# Fitting a nanobody to a Planctomycetaceae ribonuclease P protein

The surface covered by this nanobody is a stretch of β-sheet and its flanking helices, where exposed aromatic and aliphatic side chains lie among lysines and arginines. It belongs to the protein component of ribonuclease P from Planctomycetaceae.

Target sequence: MTGSPNDPRRQNSSIKPFGFPSEHRIRSQQDFDAIYAAKQRAGDQNLLLFAIRNDLPQTRLGLSVSKKNGNAIKRARKKRLLREAFRLIRSQLPAGLDLIAIPRADQDGDLKGYQKSLKYLSQKLKRRLEQQSG

Starting nanobody: QVQLQESGGGLVQAGGSLRLSCAASGSGSYDLWMGWYRQAPGKQRELVAHSFGGYFTKYADSVKGRFTISRDNAKNTVYLQMNSLKPEDTAVYYCNANTDDDDDGPTDYWGQGTQVTVSS

Predicted complex (target, then binder):
Amino acid sequence: MTGSPNDPRRQNSSIKPFGFPSEHRIRSQQDFDAIYAAKQRAGDQNLLLFAIRNDLPQTRLGLSVSKKNGNAIKRARKKRLLREAFRLIRSQLPAGLDLIAIPRADQDGDLKGYQKSLKYLSQKLKRRLEQQSG
Amino acid sequence: QVQLQESGGGLVQAGGSLRLSCAASGSGSYDLWMGWYRQAPGKQRELVAHSFGGYFTKYADSVKGRFTISRDNAKNTVYLQMNSLKPEDTAVYYCNANTDDDDDGPTDYWGQGTQVTVSS
């Protein structure tokens, strides 16, 4: 079973340890719109991050990489870096948030910077959201 | 800390057009939600349109297809193009900006309002 070149499980990425499972992704426009509409955001030199509370045990991530970031190749690179950054530090983020990450268009971005920004900004937003609910 | 300068209101006949503008300045002025609300006599202030960059735009149902919000990010200026105006669009129109420039969460700033009057 393991080691076969034709094993379907080896060809499927859904079970890879570094994957981005669907329960951690925000995909629907309805979900994006709800997060934007709450207007809760914070930014630094790398990212602008929007957040709302969810009713889930885990934090989910959506990406919004506008055409200002460049051509399709440049936008795909930023998406890959943000997904990888989130995957690597997900256990260090506050739980129970729906996040939209918007990379700054005037920055190239890198993996370490996105990791640092996701951690810092999500913690800031979690504190604000907790204060807001009392 | 955000200051708003509105212009473009006035009197217009039904079916006509107006363009409102609102320039934002001050700290935090480039990560702003910006938009327009209106208040007719005896009514509550209501959303007309608001947007955040190219990421989110919402219109009141009563103005969809007739009004267009747009933004010049270089000037931190939001515009409301109002076409096919009707007498029921008569109101004071307020520019709104919402910023995240402190730990207390989003803060709303309001313009002084500009009168739009649509005669039949």

All structures and binding changes here are computed, and none is measured. Numbering runs sequentially along each chain, without an antibody scheme.

At the start, the binder's Trp33 in CDR1 and Phe52, Tyr55 and Phe56 in CDR2 cover a patch built around target Tyr36, Leu48, Phe50 and Ile102. Binder Asp31 and Asn98 hydrogen-bond to target Arg41. Each mutant is made from the best design so far, called the incumbent, and compared with it.

## D31G and D103R

What D31G and D103R do, basically, is cut predicted binding sharply. In the incumbent, Asp31 of CDR1 makes a backbone hydrogen bond to target Arg41, rests against Leu48 and forms a salt bridge with Arg104. Binder Asp103, in CDR3, only grazes target Gln131.

The mutant cannot be placed reliably. Glycine cannot keep the salt bridge, and arginine brings positive charge toward a basic surface, so either could contribute. Neither is kept.

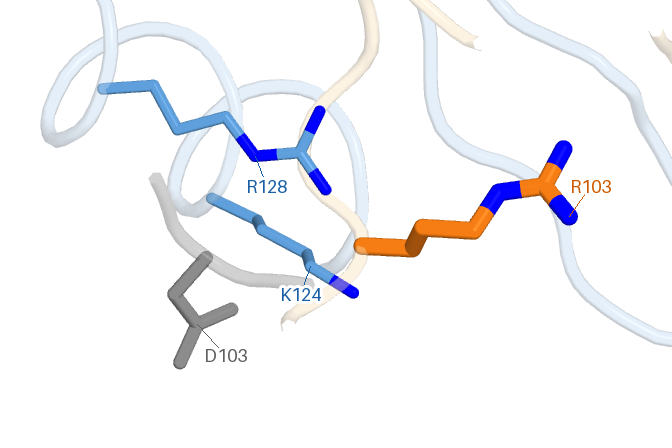
D103R overlaid on the incumbent's pose near target Lys124 and Arg128, with the old side chain gray, the new one orange and target residues blue. In every panel, a dashed line is a polar contact in that particular model; the text goes by what most predictions agree on, which may be fewer bonds.

## N98E and P106K

Model output for N98E with P106K: severely impaired binding to the target. Both sites are in CDR3, where Asn98 lies against target Lys39 and hydrogen-bonds to Arg41, and the binder's Pro106 leans on target Gln40.

No dependable pose emerges. Glutamate has a suitable charge for these neighbors but may be too long to reproduce asparagine's bonds, while lysine may loosen the loop and meet repulsion. The starting design stays.

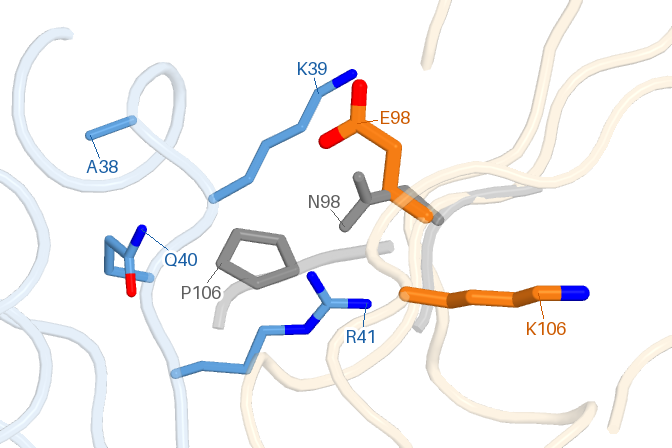
N98E and P106K overlaid on the incumbent's pose, beside target Lys39, Gln40 and Arg41.

## F52M

For F52M, the model expects binding to fall steeply. Binder Phe52, in CDR2, sits against target Leu48 and Phe50, and with methionine there the binder's placement becomes uncertain. Because this mutation comes alone, the loss belongs to position 52. Methionine is also hydrophobic, which suggests that the patch needs the shape and rigidity of the ring. Phenylalanine is retained.

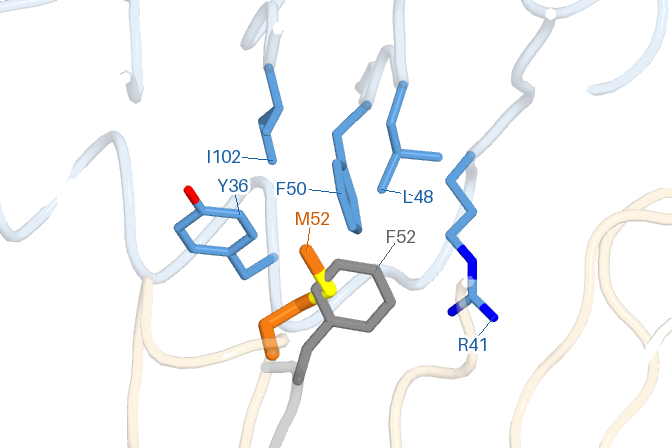
F52M among target Tyr36, Arg41, Leu48, Phe50 and Ile102.

## F52Y and F56P

Summary for F52Y with F56P: a major predicted setback. In the incumbent's CDR2, Phe52 meets target Leu48 and Phe50, while Phe56 covers Asp33, Tyr36 and Ala37 on a target helix.

The mutant has no trustworthy pose to inspect. Tyrosine may push a hydroxyl into nonpolar surroundings, and proline both removes an aromatic face and constrains the backbone. Their effects cannot be separated, and both are dropped.

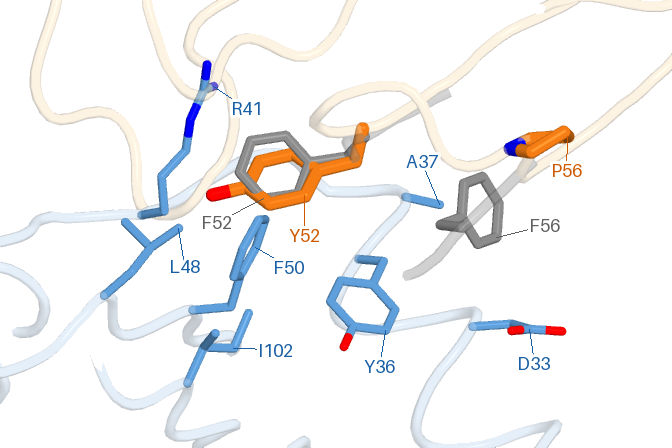
F52Y and F56P overlaid on the incumbent's pose, with target Asp33, Tyr36, Ala37, Leu48 and Phe50.

## Y55H and N98G

If Y55H and N98G go ahead, the incumbent is predicted to remain by far the better binder. Its Tyr55, in CDR2, contacts target Tyr36, Ser64, Ser66 and Ile102, and its Asn98 engages target Lys39 and Arg41.

The model finds no convincing arrangement for the mutant. The smaller, more polar histidine may fill the tyrosine's site poorly, and glycine leaves position 98 without a side chain to pack or bond. The incumbent stands.

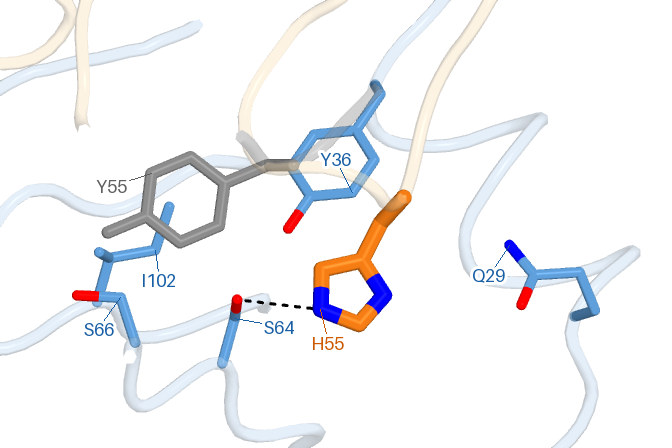
Y55H beside target Tyr36, Ser64, Ser66 and Ile102.

## N98S and P106R

N98S with P106R is a heavy loss for predicted binding. The CDR3 contacts with target Lys39, Gln40 and Arg41 are again at stake, and the mutant's pose is too uncertain to show what replaces them. Serine may be too short to stand in for asparagine, and arginine adds positive charge near basic target residues. Neither goes forward.

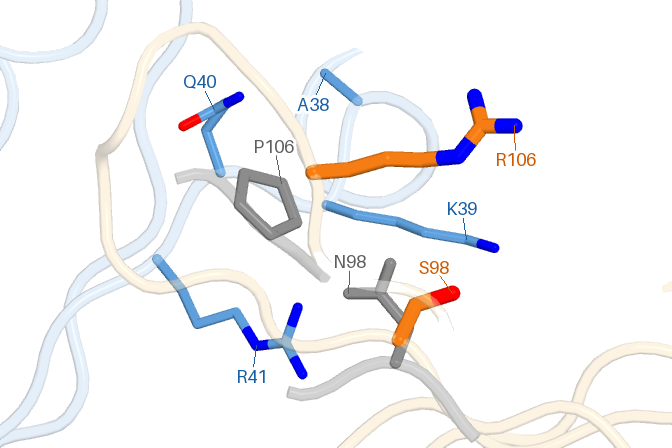
N98S and P106R overlaid on the incumbent's pose, near target Lys39, Gln40 and Arg41.

## G53D

What G53D does, basically, is boost predicted binding. Binder Gly53, in CDR2, has no lasting contact with the target, whereas aspartate forms a salt bridge with target Lys68. Nearby, binder Tyr55 gains a hydrogen bond to target Ser66.

The benefit probably comes from adding a complementary charge beside the aromatic contacts without giving any of them up. This mutant becomes the incumbent.

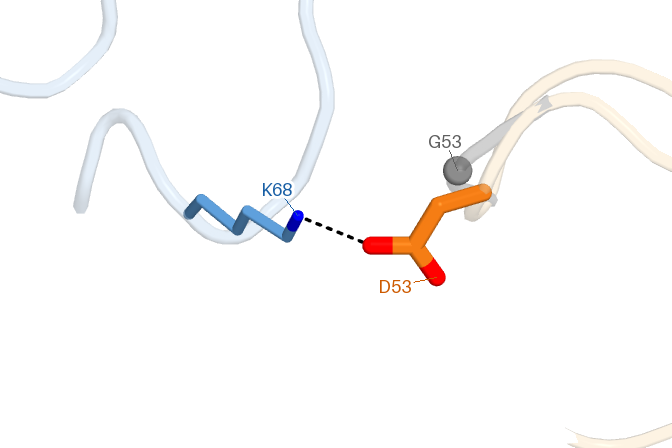
G53D and target Lys68.

## W33F and D102Y

Model output for W33F with D102Y: improved binding to the target. In CDR1, Phe33 keeps tryptophan's contacts with target Tyr36, Lys39 and Phe50 and adds Arg41.

In the incumbent's CDR3, Asp102 forms salt bridges with target Lys124 and Arg128. Tyrosine trades these for backbone hydrogen bonds to the same residues, lies against target Ala42 and Gly43, and hydrogen-bonds to Arg104. Binder Asp103 picks up a salt bridge to target Lys124. The small residues of the target strand plausibly leave room for a ring, though either mutation could drive the gain. Both are carried forward.

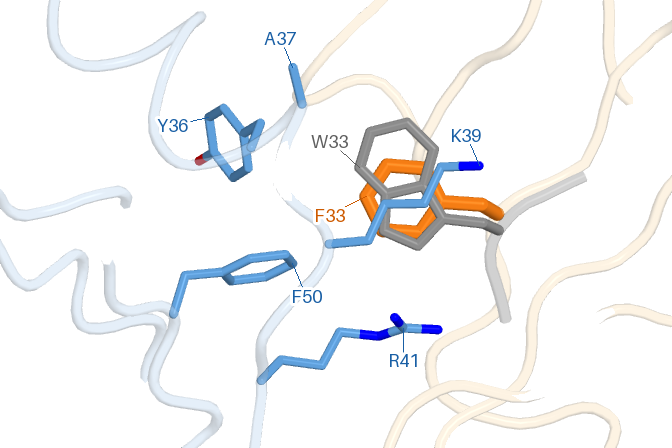
W33F among target Tyr36, Lys39, Arg41 and Phe50.

## D31I and L32H

For D31I with L32H, the model expects a large fall in binding. Of these CDR1 neighbors, Leu32 only brushes target Arg41, while Asp31 engages target Arg41, Leu48 and Arg104.

The mutant settles into no reliable pose. Isoleucine could in principle pack against a leucine but cannot pair with an arginine, so the missing charge is a reasonable suspect, though histidine may share the blame. Both are discarded.

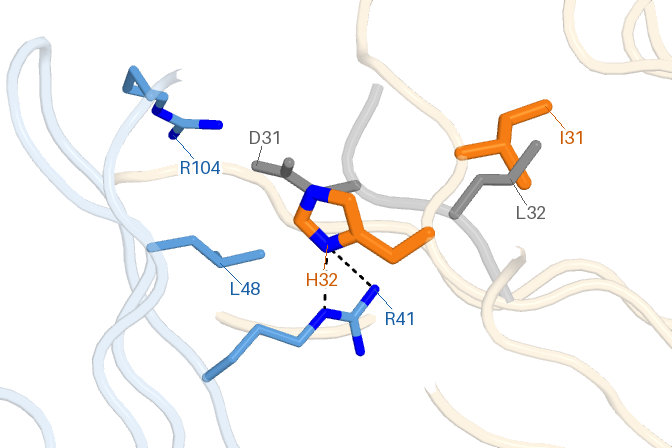
D31I and L32H near target Arg41, Leu48 and Arg104.

## L32A and D100L

Summary for L32A with D100L: a predicted improvement. Binder position 32 stays in marginal contact with target Arg41. In CDR3, Asp100 lies against target Arg41 and pairs with Arg128; leucine gives up that salt bridge and packs against both Arg41 and Ala42.

The binder also loses the Tyr102 backbone bond to target Arg128, the Asp103 bridge to target Lys124 and the Pro106 contact with target Gln40. Nonpolar packing along the strand may outweigh these losses, but the contacts explain the gain only partly. Both mutations join the incumbent.

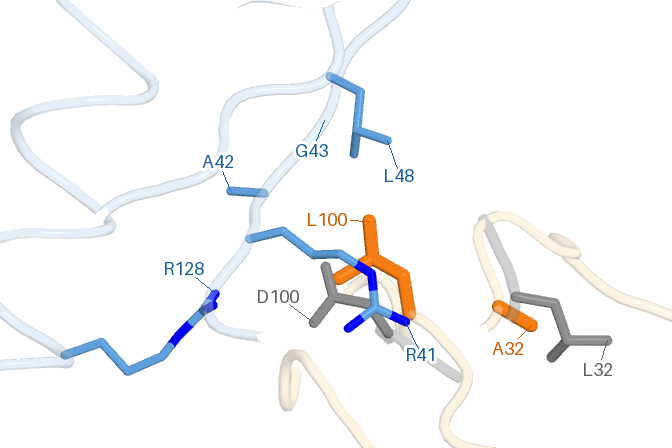
L32A and D100L with target Arg41, Ala42, Leu48 and Arg128.

## D31H and F52V

If D31H and F52V go ahead, the incumbent is expected to be much the stronger binder. The pair removes both the carboxylate that meets target Arg104 and the ring that covers target Leu48 and Phe50, and no credible complex results. Valine probably cannot span the space that phenylalanine fills, and histidine offers no negative charge. The incumbent is unchanged.

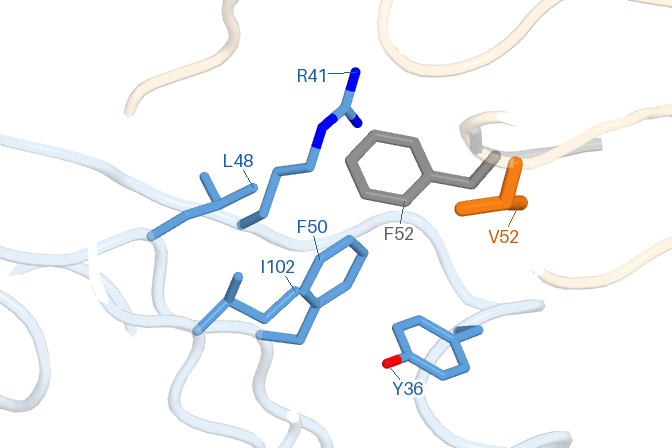
F52V overlaid on the incumbent's pose, among target Tyr36, Leu48, Phe50 and Ile102.

## Y30D and P106Q

Y30D with P106Q is roughly binding-neutral in the model. Position 30 of CDR1 makes no persistent contact as either residue. Binder Pro106, which now rests on target Arg128, becomes a glutamine that lies against target Lys39 and hydrogen-bonds to its backbone.

Binder Asp104 gains contacts with target Ala42, Gly43 and Lys124. In exchange, target Lys39 loses its hydrogen bond with binder His50 and its packing with binder Asn98, and binder Leu100 leaves target Ala42. The changes appear to cancel, and neither mutation is kept.

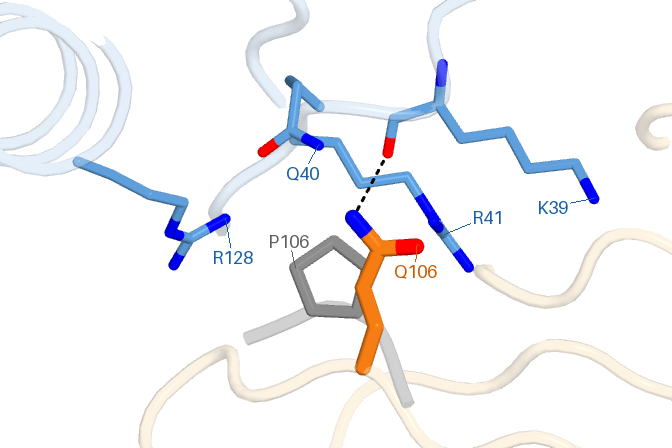
P106Q with target Lys39, Gln40, Arg41 and Arg128.

## G54D and K58Q

What G54D and K58Q do is raise predicted binding. Neither CDR2 position has a stable target contact beforehand. Afterward, Asp54 just reaches target Lys68, Gln58 skims target Ala37, and binder Tyr55 gains a hydrogen bond to the backbone of target Ser66.

Both mutations make the binder more negative, which may suit this basic surface even without close contact. The added bond may also help. The pair is carried forward.

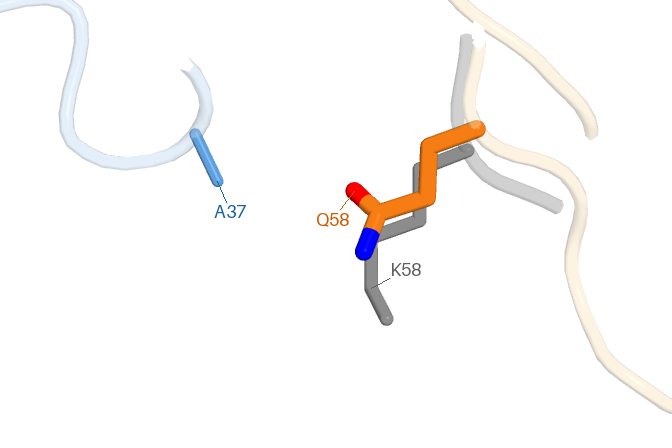
K58Q beside target Ala37.

## N98Y and L100D

Model output for N98Y with L100D: greatly impaired binding. In CDR3, Tyr98 keeps the packing against target Lys39 and the backbone bond to Arg41, but lacks asparagine's other hydrogen bond to that arginine. Restoring binder Asp100 recovers the salt bridge to target Arg128 at the cost of packing on Arg41 and Ala42. Binder Asp31 also slips off target Leu48.

A poorer fit around target Arg41 is the likely cause, with each mutation's share unknown. Both are dropped.

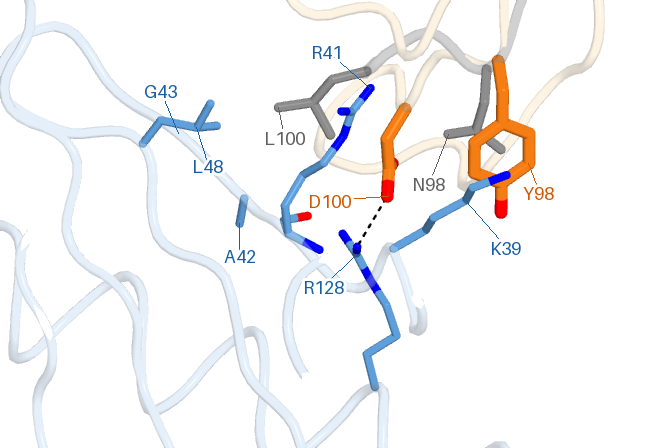
N98Y and L100D near target Lys39, Arg41, Ala42 and Arg128.

## F33M and F56G

For F33M with F56G, the model expects binding to drop sharply. In CDR1, Met33 reaches the same target residues as phenylalanine: Tyr36, Lys39, Arg41 and Phe50. In CDR2, Gly56 loses target Asp33 and Ala37 and keeps only a trace of contact with Tyr36.

Uncovering the target helix is the more visible explanation, although methionine may also pack less well against the same neighbors. The incumbent keeps both rings.

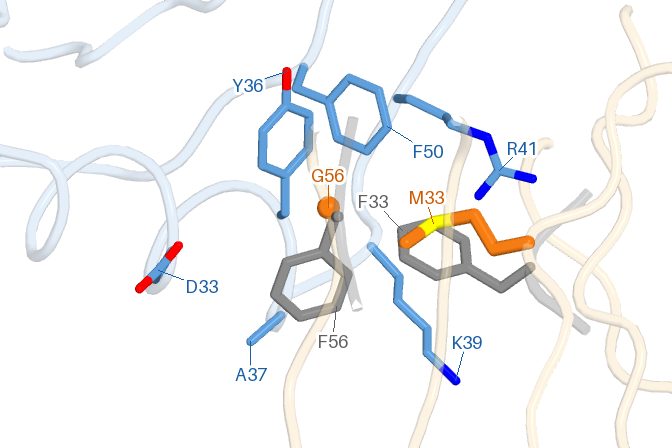
F33M and F56G with target Asp33, Tyr36, Ala37, Lys39, Arg41 and Phe50.

## T99V and Y102R

Summary for T99V with Y102R: an essentially neutral change in predicted binding. Position 99 of CDR3 only grazes target Arg41 either way. Binder Tyr102 contacts target Gly43 and hydrogen-bonds to Arg104 and Lys124, whereas arginine merely brushes Lys124.

The contacts do not explain why this costs so little, and the tyrosine may matter less than its bonds suggest. The incumbent stays.

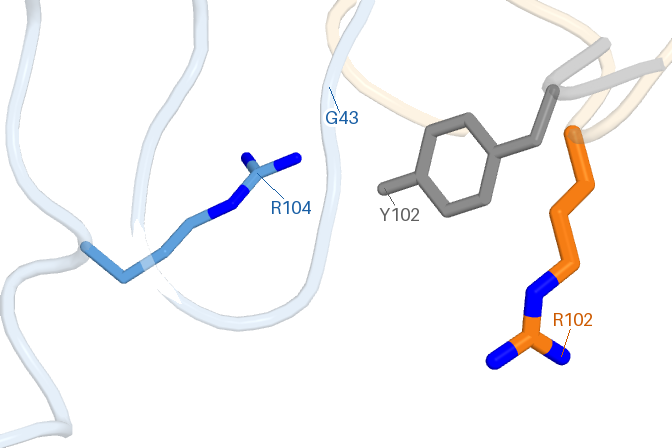
Y102R near target Gly43 and Arg104.

## F33L and T99A

If F33L and T99A go ahead, the incumbent is predicted to remain the better binder. Leu33 in CDR1 holds on to target Arg41 and Phe50 but loses Tyr36 and Lys39. Ala99 in CDR3, like threonine, hardly meets target Arg41. The reduced coverage at binder position 33 is the likelier cause, though it is not tested alone. Neither mutation is kept.

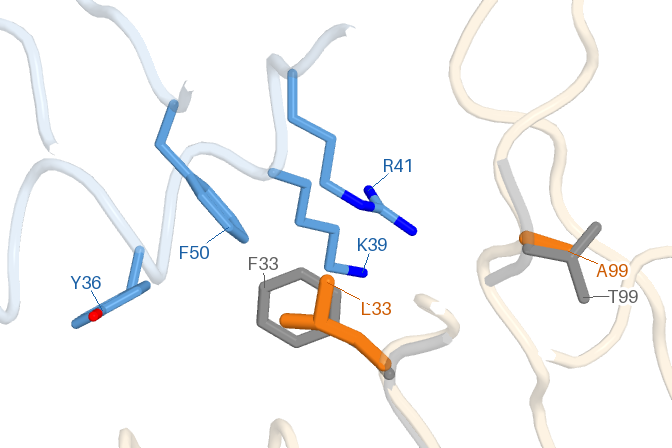
F33L and T99A beside target Tyr36, Lys39, Arg41 and Phe50.

## The resulting design

The best design overall is the incumbent formed when G54D and K58Q are added. It carries L32A, W33F, G53D, G54D, K58Q, D100L and D102Y, has a confidently modelled interface, and is predicted to bind far better than the starting nanobody.

Final sequence: QVQLQESGGGLVQAGGSLRLSCAASGSGSYDAFMGWYRQAPGKQRELVAHSFDDYFTQYADSVKGRFTISRDNAKNTVYLQMNSLKPEDTAVYYCNANTLDYDDGPTDYWGQGTQVTVSS

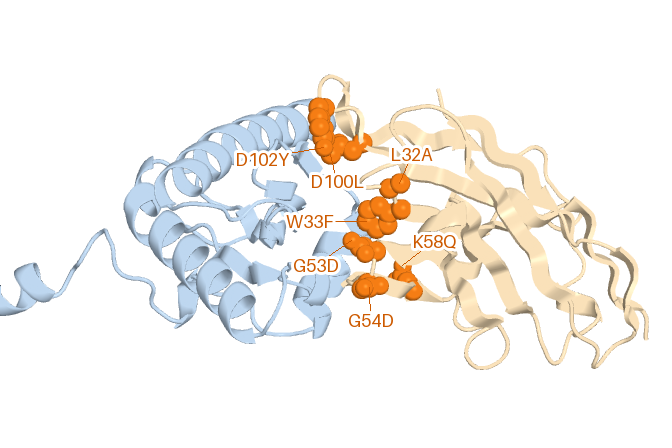
The whole final complex, with the target pale blue, the binder pale orange and side chains that differ from the start as orange spheres.

## What this target wants from a binder

The predictions favor an aromatic center of binder Phe33, Phe52, Tyr55 and Phe56 over target Tyr36, Leu48, Phe50 and Ile102. The case is clearest for phenylalanine at 52, where methionine alone is very costly; the other rings are tested only in paired mutations.

Beside that center, they favor short polar side chains: binder Asp31 for target Arg41 and Arg104, and binder Asn98 for target Lys39 and Arg41. Every mutant replacing either fares far worse, though always with a second mutation present. The binder's His50 and framework Tyr37 also hydrogen-bond to target Lys39.

At the edges, the favored designs place aspartate at binder position 53 opposite target Lys68, make CDR2 more negative still, and lay the nonpolar Leu100 along target Arg41 and Ala42. Binder positions 30, 99, 102 and 106 appear to tolerate some change.

The predictions argue against replacing the central rings with nonaromatic or more polar side chains and against disturbing the bonds to target Arg41. They also caution against assuming that an acid helps everywhere on a basic target, since the best design does without the aspartates at binder positions 100 and 102.